A loop glutamate stands out at this site on the small peptidoglycan-associated lipoprotein from Bacillaceae, offering its negative charge beside a largely hydrophobic surface of helix and strand residues. The binder is a nanobody, numbered sequentially along its chain. Nothing here is measured: all structures and outcomes are computed predictions.

Target sequence: MKSFRFLLLASFMILTVSCSKTKAADDLMLDSSQKQVIFFTDESDYQNEAPYYDAIIELKKEFPDEMKKMKVITAAKAKKYYSTFELKGCPAILVLHQNRITAKVNGDASKDKIIEPLSKALRTGT

Starting nanobody: EVQLVESGGGLVQPGGSLRLSCAASDYTSRFWRMGWYRQAPGKGREFVAAIDRFLDTEYADSVKGRFTISRDNSKNTVYLQMNSLRAEDTAVYYCAAASLSDPDELYWGQGTQVTVSS

Here is the predicted structure of the unmutated complex.
């Protein structure tokens, strides 16, 4: 490989470093052909996050296969994804399909305001 | 900083039942996965059952169908219903808990004695 072509590859790697959120998303090992639920949680803040847990328990009843694959990200690890997924912090839950966010709830929300958009995204055939 | 408080141990005849409880004492519960281990005299601790905050459960083969773990997230409490008890279930039962961020670092209660004897 020519040195300038490899320098362009190194510049490409620098771009990926400057887009560190992209590499952090790769650590999730996402399969873009499948719907992926991701829950971002501050474990120490359950009182404020209880509606999300209640919603997830109900969603698991209707969508067991999709929710079994749900990835859960703790607050300490969640910070590197805030820019990538346009999050304000924990709690947050989102559905990814074909590299698109098809549902997102972030911050204070009732159980039903979490279930409604996630159920819609999980029922949609595409 | 976090305390796990077990209750419900005792003496019971073979075929009997007991219900163990374990409450986590802190208000900012970090415990993703809670469960039970047991230790018979002269043996190592062995896994019994666990449950996470989404109520997904896991059981040791030796207790499947006889023991049921459940969890009340609002009370930060886990329960172990033990039915059809056998002499080999005699042990000190320990509540155990782990955070999601560090699942291999277990927090332990002080244990509660279960004795199954005729």

That glutamate is the target's E43. The binder's CDR3 hydrogen-bonds to it through L100 and S101, while L100 also rests on target V72 and T74. In CDR2, R53 lies against the target's Y46 and Y53, F54 fills a hydrophobic patch, L55 touches target I57, and D56 forms a salt bridge with target K60. From CDR1, R30 meets target S44, and W32 covers target Y53 and V72.

Each variant is built from and compared with the reference, the best design so far. Substitutions are always in the binder.

## Variant 1: positions 52 and 99

D to T at position 52 in CDR2, with S to R at position 99 in CDR3, is predicted to diminish binding sharply. In the reference, D52 has no stable target contact and S99 only grazes target E43. Arginine might seem a natural partner for glutamate, yet the variant cannot be placed reliably. Crowding or altered loop shape could be responsible.

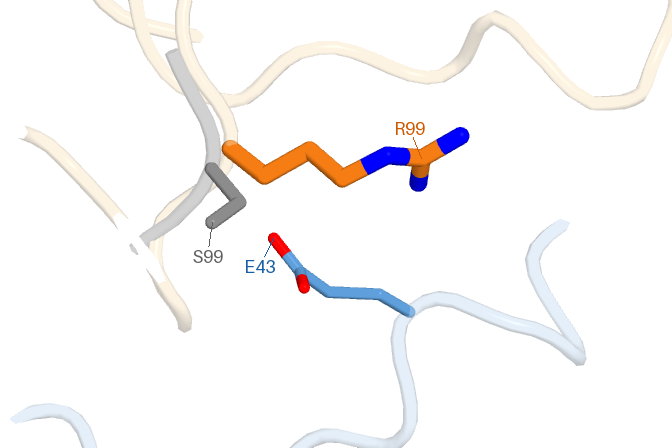
S to R at position 99 beside target E43, with the old side chain gray, the new one orange and the target blue. Dashes in these pictures mark polar contacts in a single prediction; the discussion ignores those that don't recur across predictions.

## Variant 2: positions 54 and 56

With F to W at position 54 and D to G at position 56, the modelled interface deteriorates severely. F54 sits among target F39, Y53, I56, K60, M70 and V72, where tryptophan may be too bulky. Glycine also removes the charge that pairs with target K60. No dependable pose remains to distinguish these explanations.

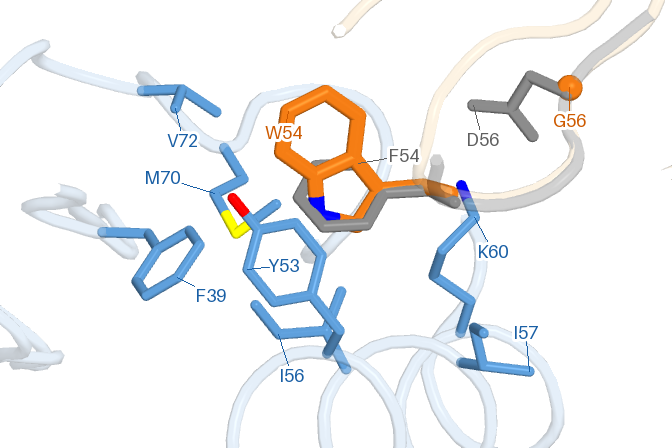
F to W at position 54 and D to G at position 56, laid onto the earlier pose near target Y53, I56 and K60.

## Variant 3: positions 32 and 53

W to N at position 32 and R to V at position 53 leave predicted binding about the same. Asparagine gives up the tryptophan's packing on target Y53 and V72, and valine keeps target Y53 but loses Y46. Binder L100 also leaves target V72. The contacts do not explain why this costs so little, and the reference stays.

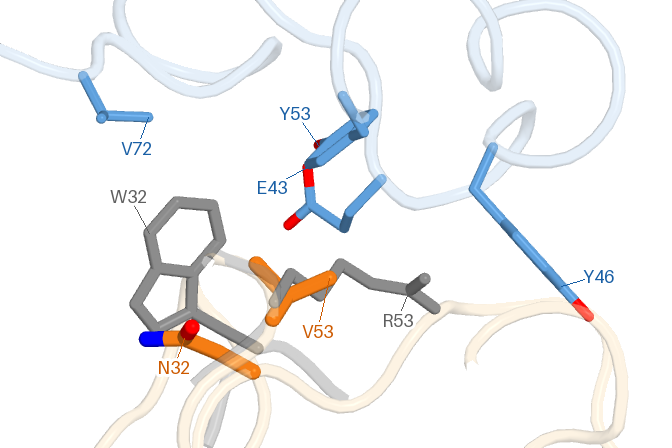
W to N at position 32 and R to V at position 53, with target E43, Y46, Y53 and V72.

## Variant 4: positions 54 and 106

The modelled interface holds level with F to L at position 54 and L to P at position 106. Leucine keeps target Y53 and I56, drops the ring's other packing, and gains a backbone hydrogen bond to target K60. Position 106 in CDR3 has no lasting contact either way. An aromatic ring at 54 thus seems dispensable, though neither substitution is retained.

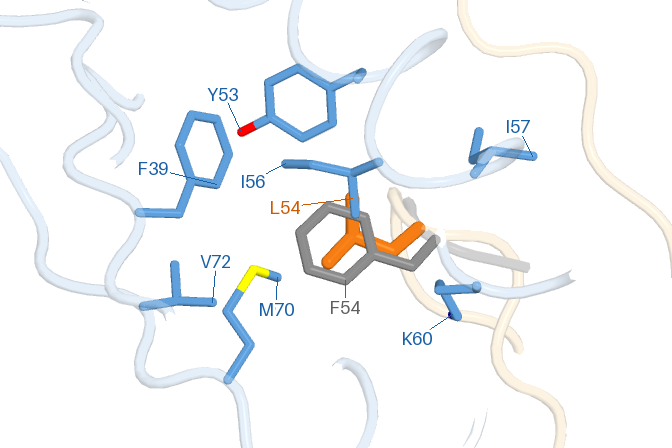
F to L at position 54 among target F39, Y53, I56, K60, M70 and V72.

## Variant 5: positions 28 and 100

T to A at position 28 plus L to V at position 100 brings no appreciable predicted change. Position 28 in CDR1 remains free of steady contacts, but the pose shifts. Valine lies on target E43 and Y46, without leucine's backbone hydrogen bond or its reach to V72 and T74.

Binder W32 loses its packing, and binder R53 leaves target Y46. In apparent compensation, binder R30 forms a salt bridge with target D54, and binder F31 settles on target Y46 and A50. The starting design remains the reference.

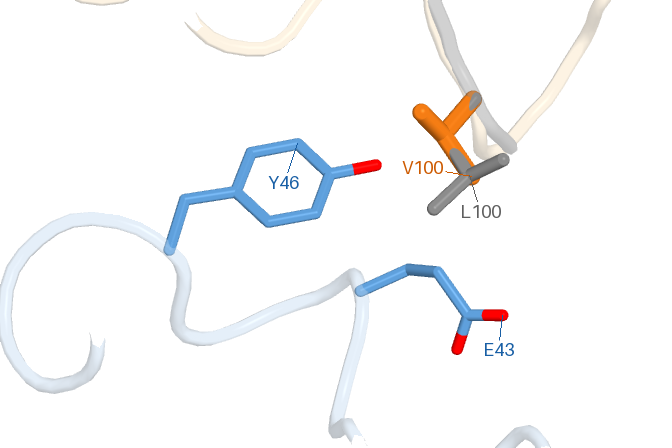
L to V at position 100, with the old binder laid onto the new pose near target E43 and Y46.

## Variant 6: positions 29 and 99

A predicted loss follows S to A at position 29 and S to T at position 99. Both serines only brush target E43, yet the variant's placement becomes uncertain. Such faint contacts offer little explanation, though small changes may affect how the loops fold.

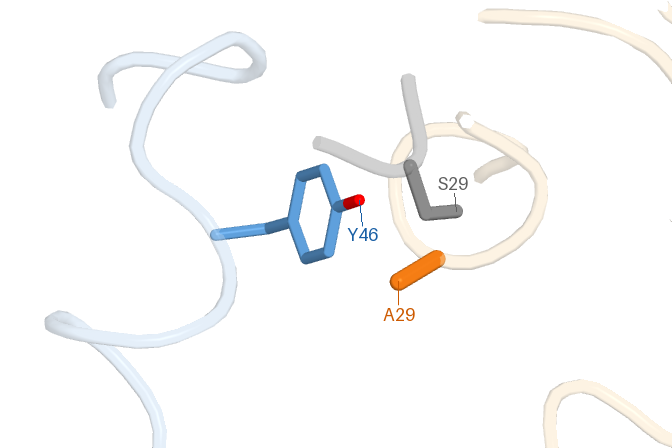
S to A at position 29, shown with target Y46.

## Variant 7: positions 55 and 99

Combining L to V at position 55 with S to Y at position 99 is predicted to diminish binding, and no clear pose emerges. The shorter valine may not reach target I57 as leucine does, while tyrosine adds bulk near target E43. All three larger residues at 99 accompany losses, although always with a second substitution.

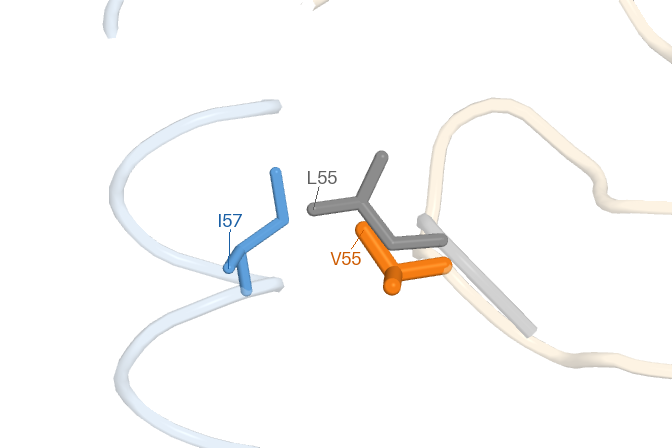
L to V at position 55 next to target I57.

## Variant 8: positions 29 and 54

For S to G at position 29 and F to I at position 54, the modelled interface improves. Glycine lightly touches target E43 and Y46. Isoleucine trades the ring's broad packing for contact with target Y53 and I56 and a backbone hydrogen bond to K60.

The neighboring binder R53 now packs against target E43 and hydrogen-bonds to target Y53. A smaller residue at 54 or a more flexible CDR1 may let it settle there, but the two effects cannot be separated. Both substitutions enter the reference.

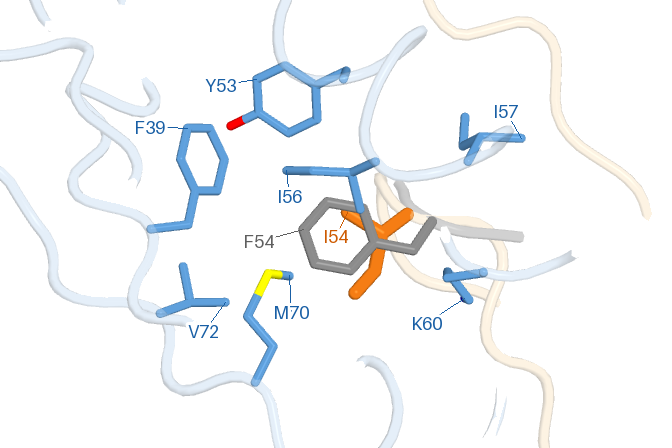
F to I at position 54 among target F39, Y53, I56, K60, M70 and V72.

## Variant 9: positions 29 and 100

G to E at position 29 and L to H at position 100 give a predicted loss. Histidine preserves leucine's backbone hydrogen bond to target E43 and its packing on V72 and T74. The new glutamate skims target E43 and S44, bringing like charges together. Binder I54 gains packing on target K60, but binder S101 loses both hydrogen bonds to E43. Charge repulsion is a plausible cause, though histidine could contribute.

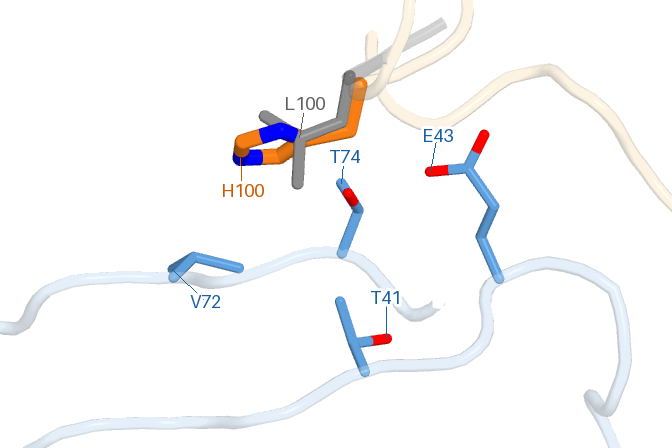
L to H at position 100, with target T41, E43, V72 and T74.

## Variant 10: positions 54 and 55

Predicted binding falls steeply with I to L at position 54 and L to P at position 55. The reference touches target Y53, I56, K60 and I57 through these positions, whereas the variant has no trustworthy pose. Leucine at 54 is tolerated in variant 4, so suspicion falls on proline, which restricts the backbone and lacks an amide hydrogen.

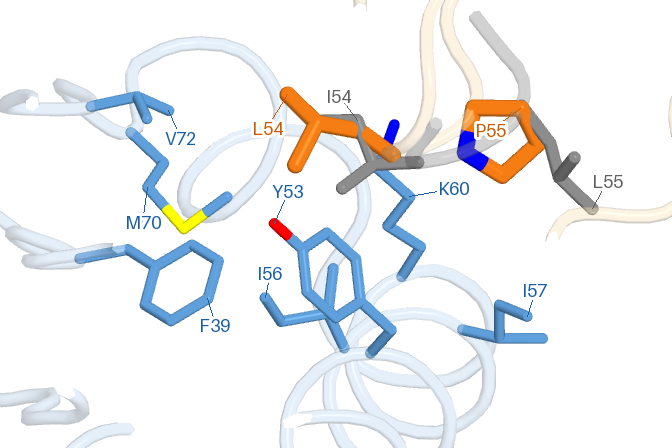
I to L at position 54 and L to P at position 55, near target Y53, I56, I57 and K60.

## Variant 11: positions 53 and 100

The modelled interface deteriorates on changing R to K at position 53 and L to I at position 100. Arginine hydrogen-bonds to the target's E43 backbone and Y53, and packs on both as well as Y46. Lysine keeps only the packing on Y53, suggesting that positive charge alone cannot replace the flat guanidinium group.

Isoleucine retains leucine's contacts and adds packing on target E43. However, binder S101 loses its hydrogen bonds to E43, and binder W32 exchanges target Y53 for F39, so lysine need not be the only cause.

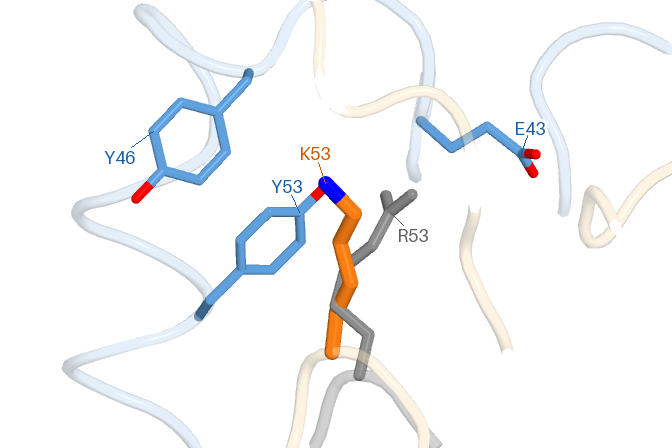
R to K at position 53, with target E43, Y46 and Y53.

## Variant 12: positions 53 and 55

R to P at position 53, paired with L to V at position 55, produces a large predicted loss and an unresolved pose. Proline cannot supply arginine's hydrogen bonds to target E43 and Y53 and may distort CDR2. Valine again shortens the side chain facing target I57.

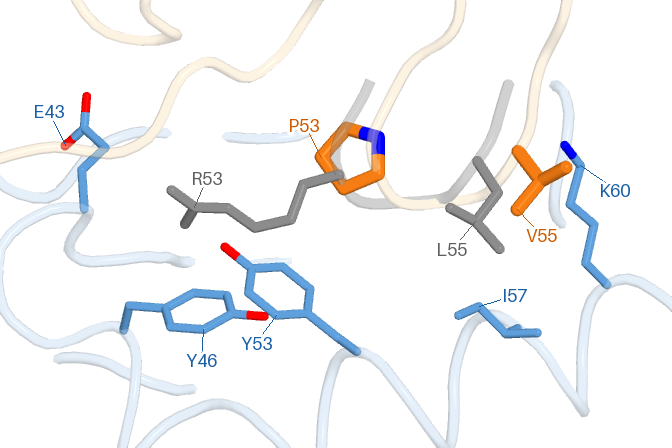
R to P at position 53 and L to V at position 55, with target E43, Y46, Y53 and I57.

## Variant 13: positions 100 and 101

L to A at position 100 and S to T at position 101 are predicted to diminish binding greatly. No convincing placement is found. Alanine is probably too short to cover target V72 and T74, and threonine's extra methyl group may disturb the hydrogen bonds that serine makes to target E43.

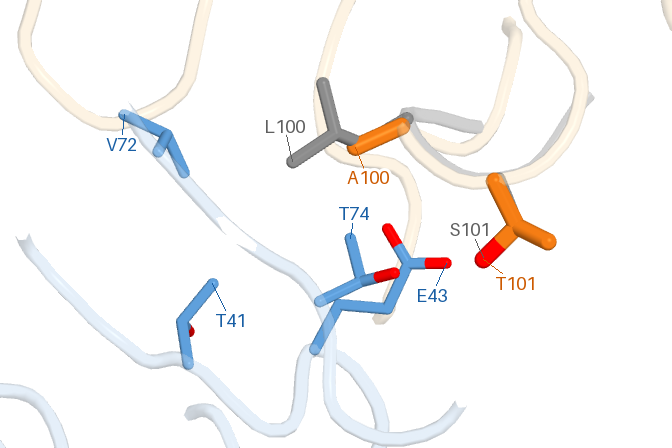
L to A at position 100 and S to T at position 101, with target T41, E43, V72 and T74.

## Variant 14: positions 53 and 56

After R to E at position 53 and D to L at position 56, the modelled interface deteriorates drastically, leaving the pose in doubt. Glutamate puts a negative charge where arginine meets target E43, and leucine cannot form aspartate's salt bridge with target K60. Either mismatch could account for the result.

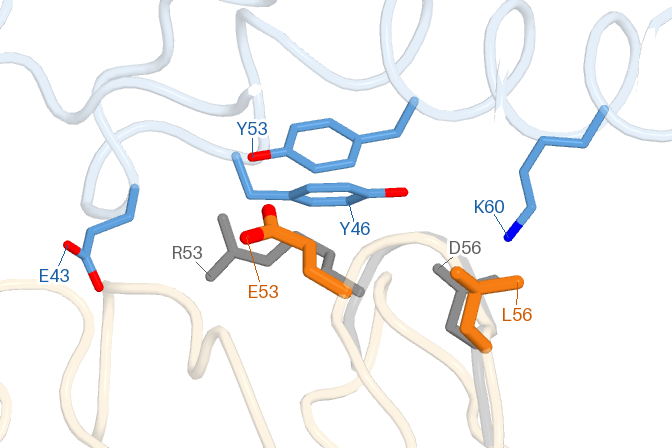
R to E at position 53 and D to L at position 56, laid onto the earlier pose near target E43, Y46, Y53 and K60.

## Variant 15: positions 54 and 100

Together, I to L at position 54 and L to H at position 100 are predicted to boost binding. Leucine keeps the packing on target Y53 and I56 and the backbone hydrogen bond to K60. Histidine likewise keeps the contacts with target E43, V72 and T74, while binder S101 adds a hydrogen bond to T74.

A polar ring may suit this spot between a valine and a threonine, and the result suggests that glutamate at 29 is the likelier problem in variant 9. Neither substitution is tested alone, and both join the reference.

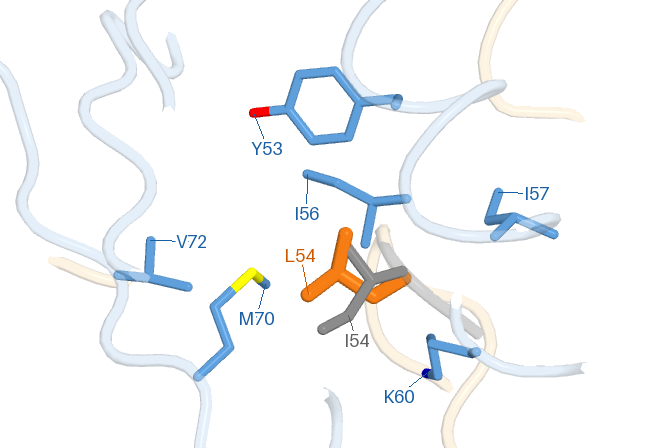
I to L at position 54, with target Y53, I56, I57, K60, M70 and V72.

## Variant 16: positions 30 and 55

A large predicted loss accompanies R to S at position 30 and L to P at position 55. Serine may fall short of target S44, which arginine reaches, and proline replaces the leucine on target I57. As with the earlier proline at 55, the binder has no reliable pose, so the importance of R30 remains open.

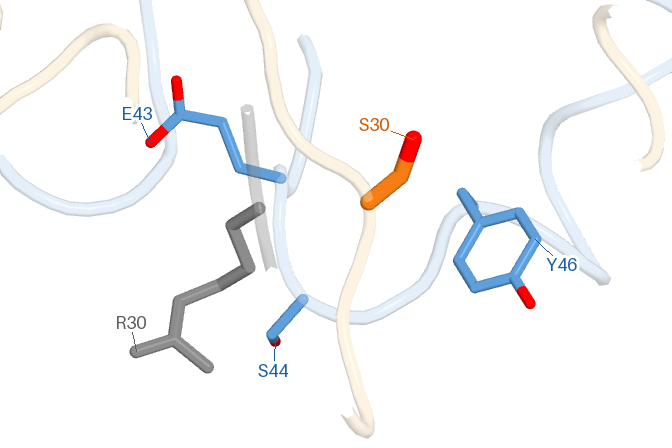
R to S at position 30, with target E43, S44 and Y46.

## What the predictions favor

Variant 15 is the best design overall. It differs from the start by S to G at position 29, F to L at position 54 and L to H at position 100, and its framework N73 also rests on target Y46. The predicted gain over the start is large, although confidence in the modelled interface is only moderate.

Final nanobody: EVQLVESGGGLVQPGGSLRLSCAASDYTGRFWRMGWYRQAPGKGREFVAAIDRLLDTEYADSVKGRFTISRDNSKNTVYLQMNSLRAEDTAVYYCAAASHSDPDELYWGQGTQVTVSS

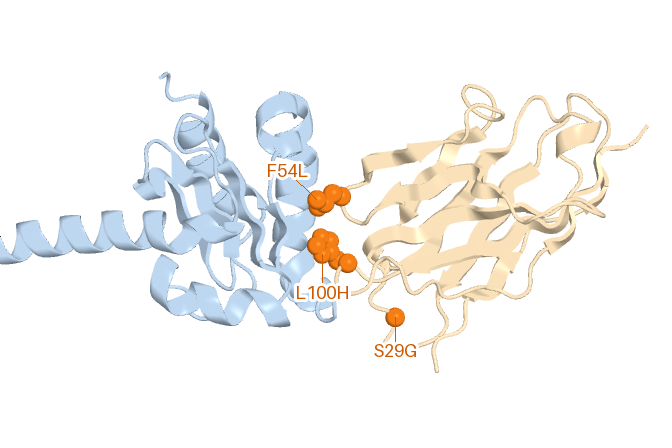
The whole final complex, with the target pale blue, the binder pale orange and side chains that differ from the start as orange spheres.

Around target E43, the predictions favor hydrogen bonds from the binder's backbone at 100 and from serine at 101, with histidine or leucine at 100 covering target V72 and T74. Arginine at binder position 53 links E43 to the two target tyrosines, although valine is tolerated in the starting background.

Along the target's helical surface, they favor a medium aliphatic side chain at binder position 54 against Y53 and I56, leucine at 55 against I57, and aspartate at 56 opposite K60. Glycine at 29 and serine at 99 keep the binder's margins compact.

Since every variant carries two substitutions, the cautions are inferences. The predictions argue against acidic residues facing target E43, proline at binder positions 53 or 55, extra bulk at 54 or 99, a very small residue at 100, and removal of the charge that pairs with target K60.